# Tuning a minibinder against HspQ

The starting design was a 75-residue minibinder set against the heat shock protein HspQ from a Pseudomonadota bacterium. Every structure and effect on binding described here was computed, not measured.

Target sequence: MPDRMFAKFSLGQVVYHRDLKYRGVVVDVDPMFLGDGETASRAVSEDEPLDRPWYHVLGDGKEYVTYVSENRLSADESGEPVVHPSLMLFFKGYEGDHYIPRRIAN

Starting binder: PNLKPGMKLKAKVGDKEYIATIESITPSPDDPSDENVNLWVPVKEMIIPLIIKLSEIKSEDHLIEKLEDFLDKIN

In silico complex, binder last:
């Protein structure tokens, strides 16, 4: 009896957007799409499921947060860090393959 | 610490109890002498993965403290 859905990616995980071809770091996750109606209409037209996880992502080389369906993401396997001006607002360090959320005690 | 896949960890925040599960312990890609502890953590309507380096965990109680802090801040 499944009571909850599984999210594929953790906070601080480096991910890759397969369609738009950019890397990024997961800063938050929602169990379903929580964006506005215009964004929802675009997601439906692109066959993106609104009832599965959606991720808040700090994209490498970007200055804003993107909002991405789980089905567009894969794990990044490069081991390279990400460049984003907001990284240190959310993370206190990088351990070679993932970022350490400030929400985790030392 | 003596951590194993399948192990259940009880975290308490206020009056609520959360049960996290160690899903796996896998080699760290950046340090062959360290390991990633891969956890499944209940967050509202989801089970999310959480990665903590084995080298950052001093004891089972210390891991539970990290989980409690995380759950308090994310909720």
């Amino acid at each position: 009896m499944p009571d909850r859905m599984f999210a594929k990616f953790s906070l601080g995980q480096v991910v890759y957007h397969r369609d738009l071809k950019y890397r990024g770091v997961v800063v938050d996750v929602d169990p379903m799409f929580l964006g506005d109606g215009e964004t929802a209409s675009r997601a439906v037209s692109e066959d993106e499921p609104l009832d599965r996880p959606w991720y808040h992502v700090l994209g490498d080389g970007k200055e804003y947060v993107t909002y991405v369906s789980e089905n567009r993401l894969s794990a990044d396997e490069s081991g390279e860090p990400v460049v984003h001006p907001s990284l240190m607002l959310f993370f206190k360090g990088y351990e070679g393959d993932h970022y350490i959320p400030r929400r985790i005690a030392n | 610490p003596n951590l194993k896949p399948g192990m259940k960890l009880k975290a308490k925040v206020g009056d609520k109890e959360y049960i996290a599960t160690i899903e796996s312990i896998t080699p760290s890609p950046d340090d062959p002498s360290d390991e990633n502890v891969n956890l499944w953590v209940p967050v509202k309507e989801m089970i999310i993965p959480l990665i903590i380096k084995l080298s950052e965990i001093k004891s089972e109680d210390h891991l539970i403290e990290k989980l409690e802090d995380f759950l308090d801040k994310i909720n």

The binder's fourth strand lay along the target's N-terminal loop. Its Ile47 made backbone hydrogen bonds with target Met5 and Ala7, while Met46 rested against target Val29, Asp30 and Pro31. The binder's helix met target Leu11 and the C-terminal tail, and binder Asp30, Asn36, Lys53 and Glu56 gathered around an acidic target loop bearing Glu95 and Asp97. Each mutant was compared with the baseline, the best design up to that point.

Mutant 1. F70W left predicted affinity about the same. At this helix position, tryptophan touched target Leu11 just as phenylalanine had, and binder Ile48 gained a contact with target Val29. The larger ring was tolerated but not kept.

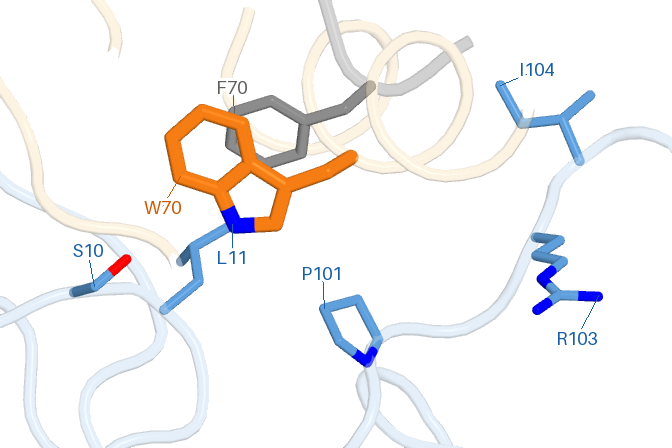
F70W is shown near target Leu11 and Ile104, with the old side chain gray, the new one orange and target residues blue. Only one of the repeated predictions is pictured each time, with dashes for its possible hydrogen bonds; the text follows the consensus of the predictions, so the two can differ.

Mutant 2. With I48H, H62P and K66Q, the modelled interface deteriorated sharply. Strand residue Ile48 had touched target Ala7, while His62 and Lys66 in the helix had hydrogen-bonded to the backbone of the target's tail. The mutant could not be placed reliably. Proline may have disturbed the helix, though any of the replacements could have contributed.

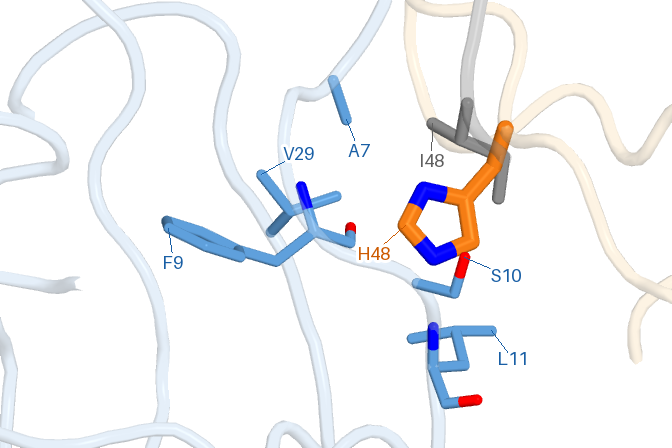
I48H is shown with target Ala7, Phe9 and Val29.

Mutant 3. P29N, K44W and K53T together were expected to hurt binding badly. Loop residue Pro29 had touched target Asp97, strand residue Lys53 had formed a salt bridge with it, and Lys44, in another loop, had lacked a regular partner. Losing the charge pair is a plausible cause, but no dependable structure emerged to check it.

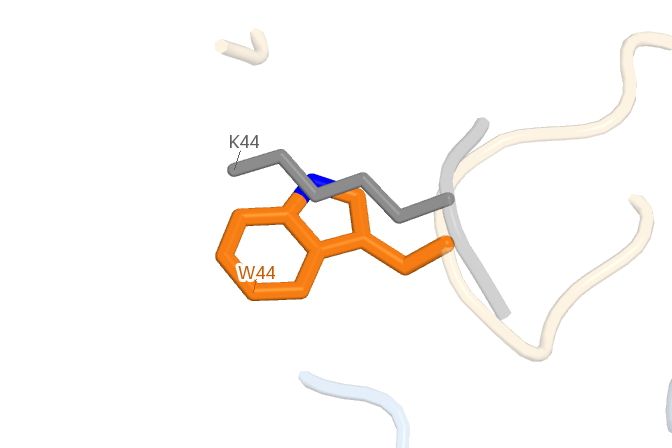
K44W is shown with no target residue near enough to draw.

Mutant 4. D30V made little difference in silico and was set aside. The loop aspartate had hydrogen-bonded to the backbone of target Gly96 while sitting near the similarly charged Asp97. Valine leaned on both residues, so relief from repulsion may have offset the lost bond.

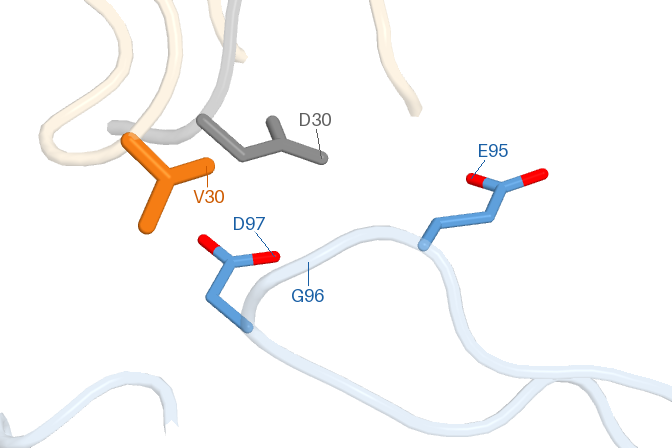
D30V is shown beside target Glu95, Gly96 and Asp97.

Mutant 5. Predicted affinity fell steeply with E45D, M46A and I47S. Loop residue Glu45 had only grazed the target, but Met46 had covered target Val29 to Pro31, and Ile47 had lain against target Arg4 and Phe6. The binder's position became uncertain, probably because shrinking both strand side chains removed much of their nonpolar surface.

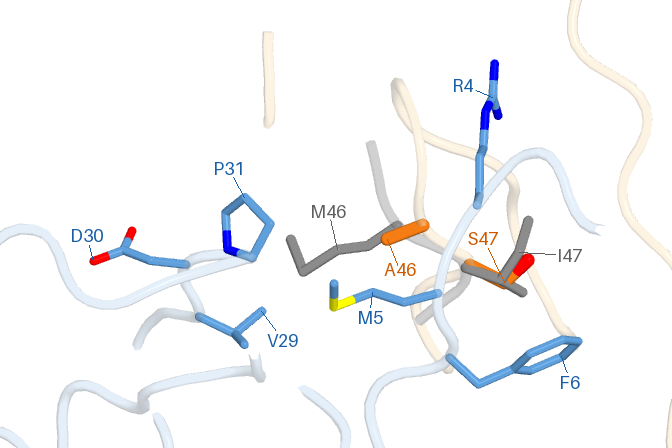
M46A and I47S are overlaid on the baseline pose near target Arg4, Phe6, Val29 and Pro31.

Mutant 6. The combination of D30L, I47L and D69W underperformed in silico. It changed the loop contact with target Gly96, the strand paired with target Met5 and Ala7, and a helix aspartate bonded to the backbone of target Ala105. Leucine favors strands less than isoleucine does, but without a trustworthy pose the cause stayed open.

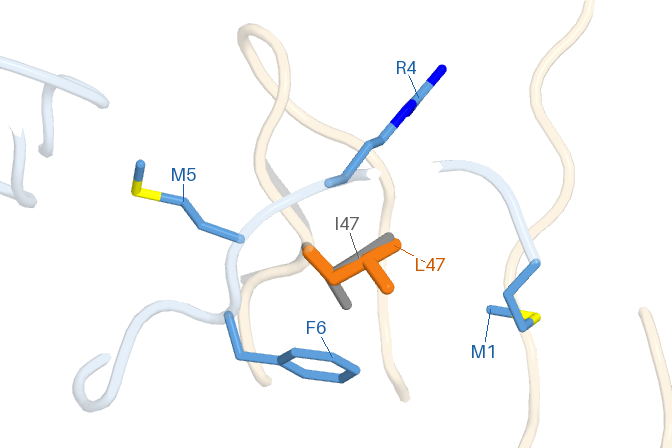
I47L is shown with target Arg4, Met5 and Phe6.

Mutant 7. M46Y alone was predicted to destabilize the complex severely. Methionine had fitted against target Val29, Asp30 and Pro31, whereas tyrosine yielded no convincing arrangement. This patch seems to suit a flexible nonpolar chain better than a rigid ring with a polar tip.

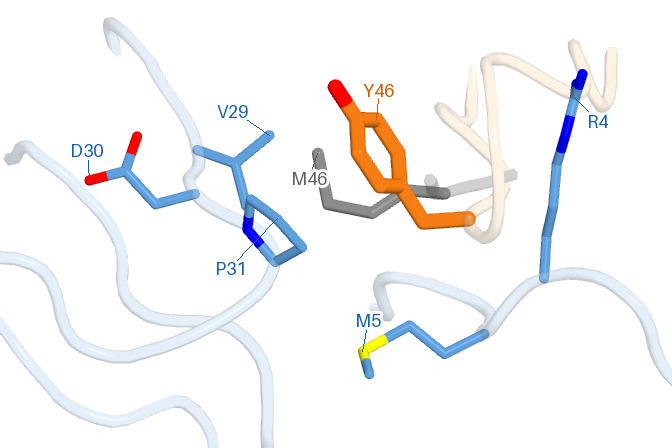
M46Y is overlaid on the baseline pose beside target Val29, Asp30 and Pro31.

Mutant 8. N36I was roughly neutral for modelled binding and was not retained. Isoleucine on the third strand gave up asparagine's hydrogen bond to target Asp97, while binder Met46 picked up a contact with target Met5. The bond appeared dispensable in this setting.

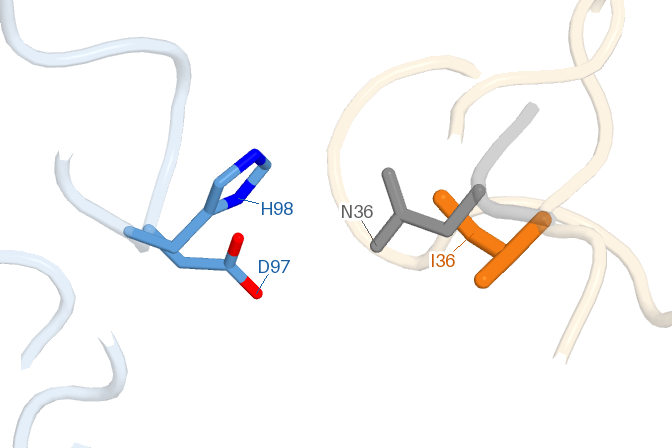
N36I is shown near target Asp97 and His98.

Mutant 9. With E56K, predicted affinity rose. The loop glutamate had held a negative charge close to target Glu95. Lysine only brushed that residue, so the gain probably came from a better charge match and not from a firm salt bridge. This mutant became the baseline.

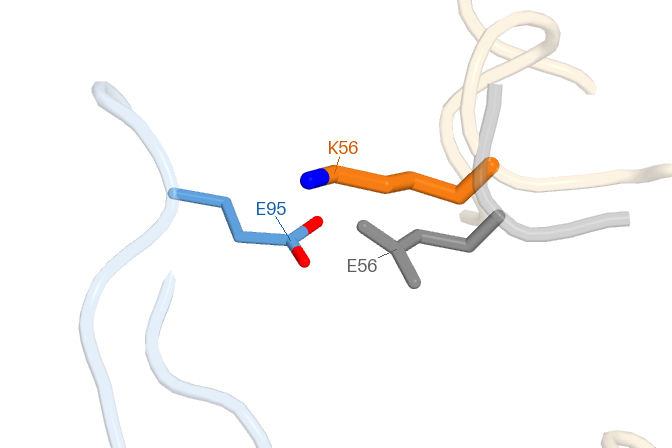
E56K is shown next to target Glu95.

Mutant 10. P42Q underperformed the new baseline by a wide margin in silico. Proline, on the third strand, had nestled against target Arg4 and hydrogen-bonded to it through the backbone. Glutamine left the binding mode unresolved, perhaps because proline's rigidity had helped shape the turn into the fourth strand.

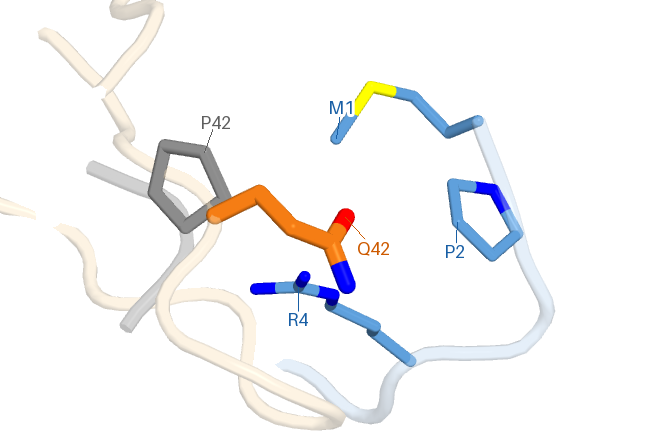
P42Q is overlaid on the baseline pose near target Met1, Pro2 and Arg4.

Mutant 11. N36M, D69S and F70Y brought a large fall in predicted affinity. In this baseline, binder Asn36 and Asp69 only skimmed target Asp97 and Arg103, respectively, while Phe70 sat against target Leu11. A hydroxyl may be unwelcome beside that leucine, but the mutant had no reliable placement and no replacement was tested alone.

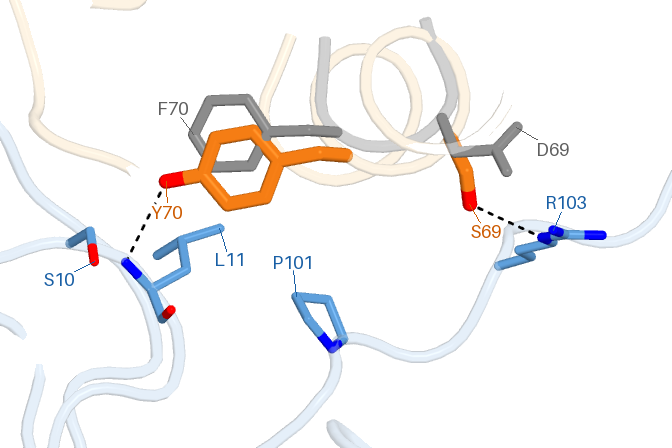
F70Y and D69S are shown with target Leu11, Pro101 and Arg103.

Mutant 12. With W40F, E45G and K73Y, the modelled interface improved greatly. On the third strand, Phe40 preserved the contact with target Phe6, while Gly45 gave up the loop's contact with target Pro31. In the helix, Lys73 had reached target Pro101, but tyrosine spanned Leu11, Pro101 and Arg103. Binder Asn36 also regained its hydrogen bond to target Asp97. The ring's broader coverage is an attractive explanation, though its share was not isolated. All three replacements joined the baseline.

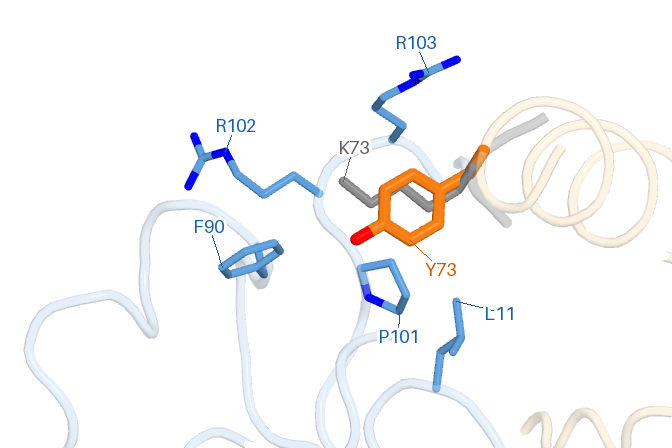
K73Y is shown among target Leu11, Phe90, Pro101 and Arg103.

Mutant 13. K66Q by itself was expected to hurt binding greatly. The helix lysine had lain along target Ile104 and hydrogen-bonded to the backbone of Ala105, and glutamine held neither contact. Binder His62 also lost its bond to target Asn106, and Tyr73 lost touch with target Arg103, although Ile48 gained target Val29. Lysine's reach and charge may help hold the whole tail in place.

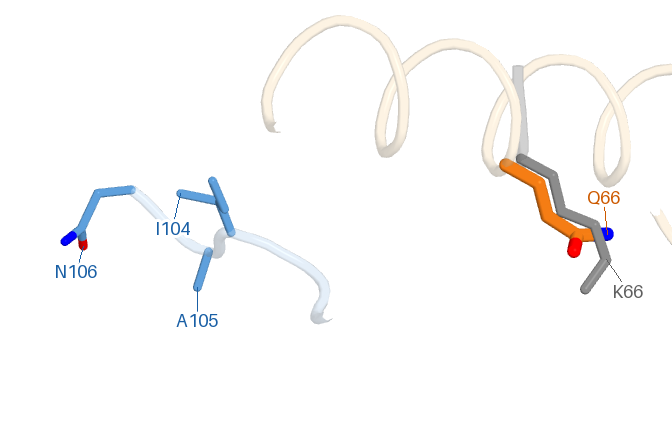
K66Q is shown with target Ile104, Ala105 and Asn106.

Mutant 14. M46D, D69R and F70D were predicted to destabilize the complex strongly. The binder shifted to a different pose, with residue 46 leaving the target's Val29 patch for Leu20, Tyr22 and Thr66. Helix positions 69 and 70, which between them had held target Leu11, Ile104 and Ala105, made no lasting contact. Putting charges at two nonpolar contacts probably disfavored the original fit.

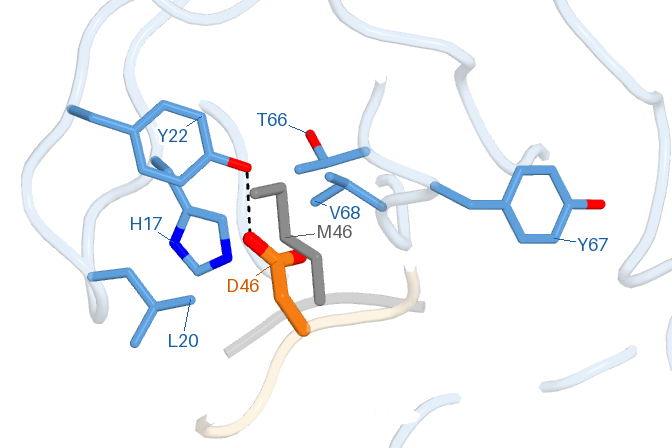
M46D is shown near target Leu20, Tyr22 and Thr66, with the baseline binder overlaid on the mutant's pose.

Mutant 15. K44P, M46F and H62R sent predicted affinity far down. Binder Lys44 had by now formed a salt bridge with target Asp28 and a hydrogen bond to the backbone of Val29, which proline's side chain could not supply. The mutant also put another ring at position 46 and replaced the histidine bonded to target Asn106. No credible pose emerged, and the effects could not be separated.

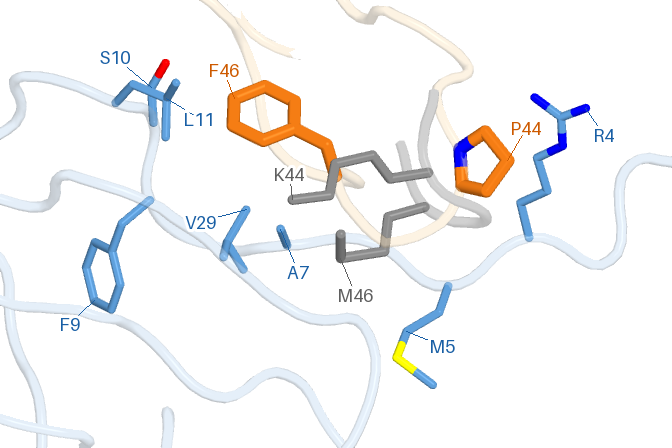
M46F and K44P are overlaid on the baseline pose near target Arg4, Met5 and Val29.

Mutant 16. D72S left modelled binding essentially unchanged and was not adopted. The helix aspartate had made only glancing contact with target Arg103. Serine dropped it, while binder Asp69 gained a contact with that arginine, suggesting that position 72 was peripheral.

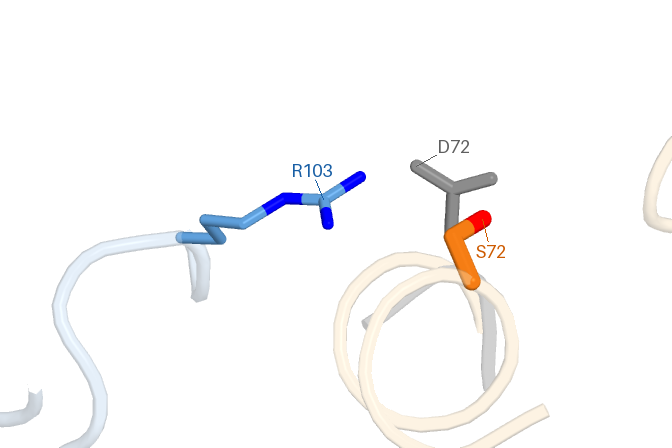
D72S is shown near target Arg103.

The best design overall was mutant 12, which carried W40F, E45G, E56K and K73Y. It far outperformed the start in silico, and its interface was predicted with confidence.

Final binder: PNLKPGMKLKAKVGDKEYIATIESITPSPDDPSDENVNLFVPVKGMIIPLIIKLSKIKSEDHLIEKLEDFLDYIN

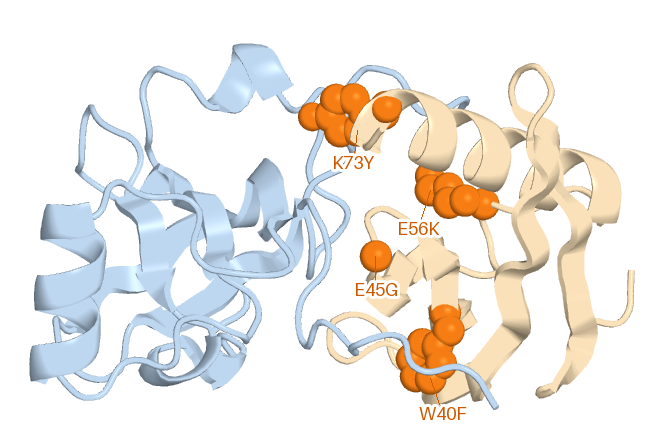
The final complex is shown with the target pale blue, the binder pale orange and side chains that differ from the start as orange spheres.

Against HspQ, the predictions favor a binder strand that pairs with the target's N-terminal loop through Ile47, flanked by Pro49 and by a flexible, nonpolar Met46 on the target's Val29 patch. Leading into that strand, they favor keeping the rigid Pro42 against target Arg4, and probably the positive Lys44 beside target Asp28. On the helix, they favor a long, positive Lys66 to hold the target's tail, and aromatic side chains over target Leu11: phenylalanine or tryptophan at 70 and, with less certainty, tyrosine at 73. Facing the target's acidic loop, lysine is preferred to glutamate at binder position 56, and Lys53 supplies a salt bridge. Binder positions 30, 36 and 72 each tolerated a single replacement. The clearest changes to avoid are tyrosine at 46 and glutamine at 42 or 66, and every mutant that gave up Met46 was predicted to bind far more weakly.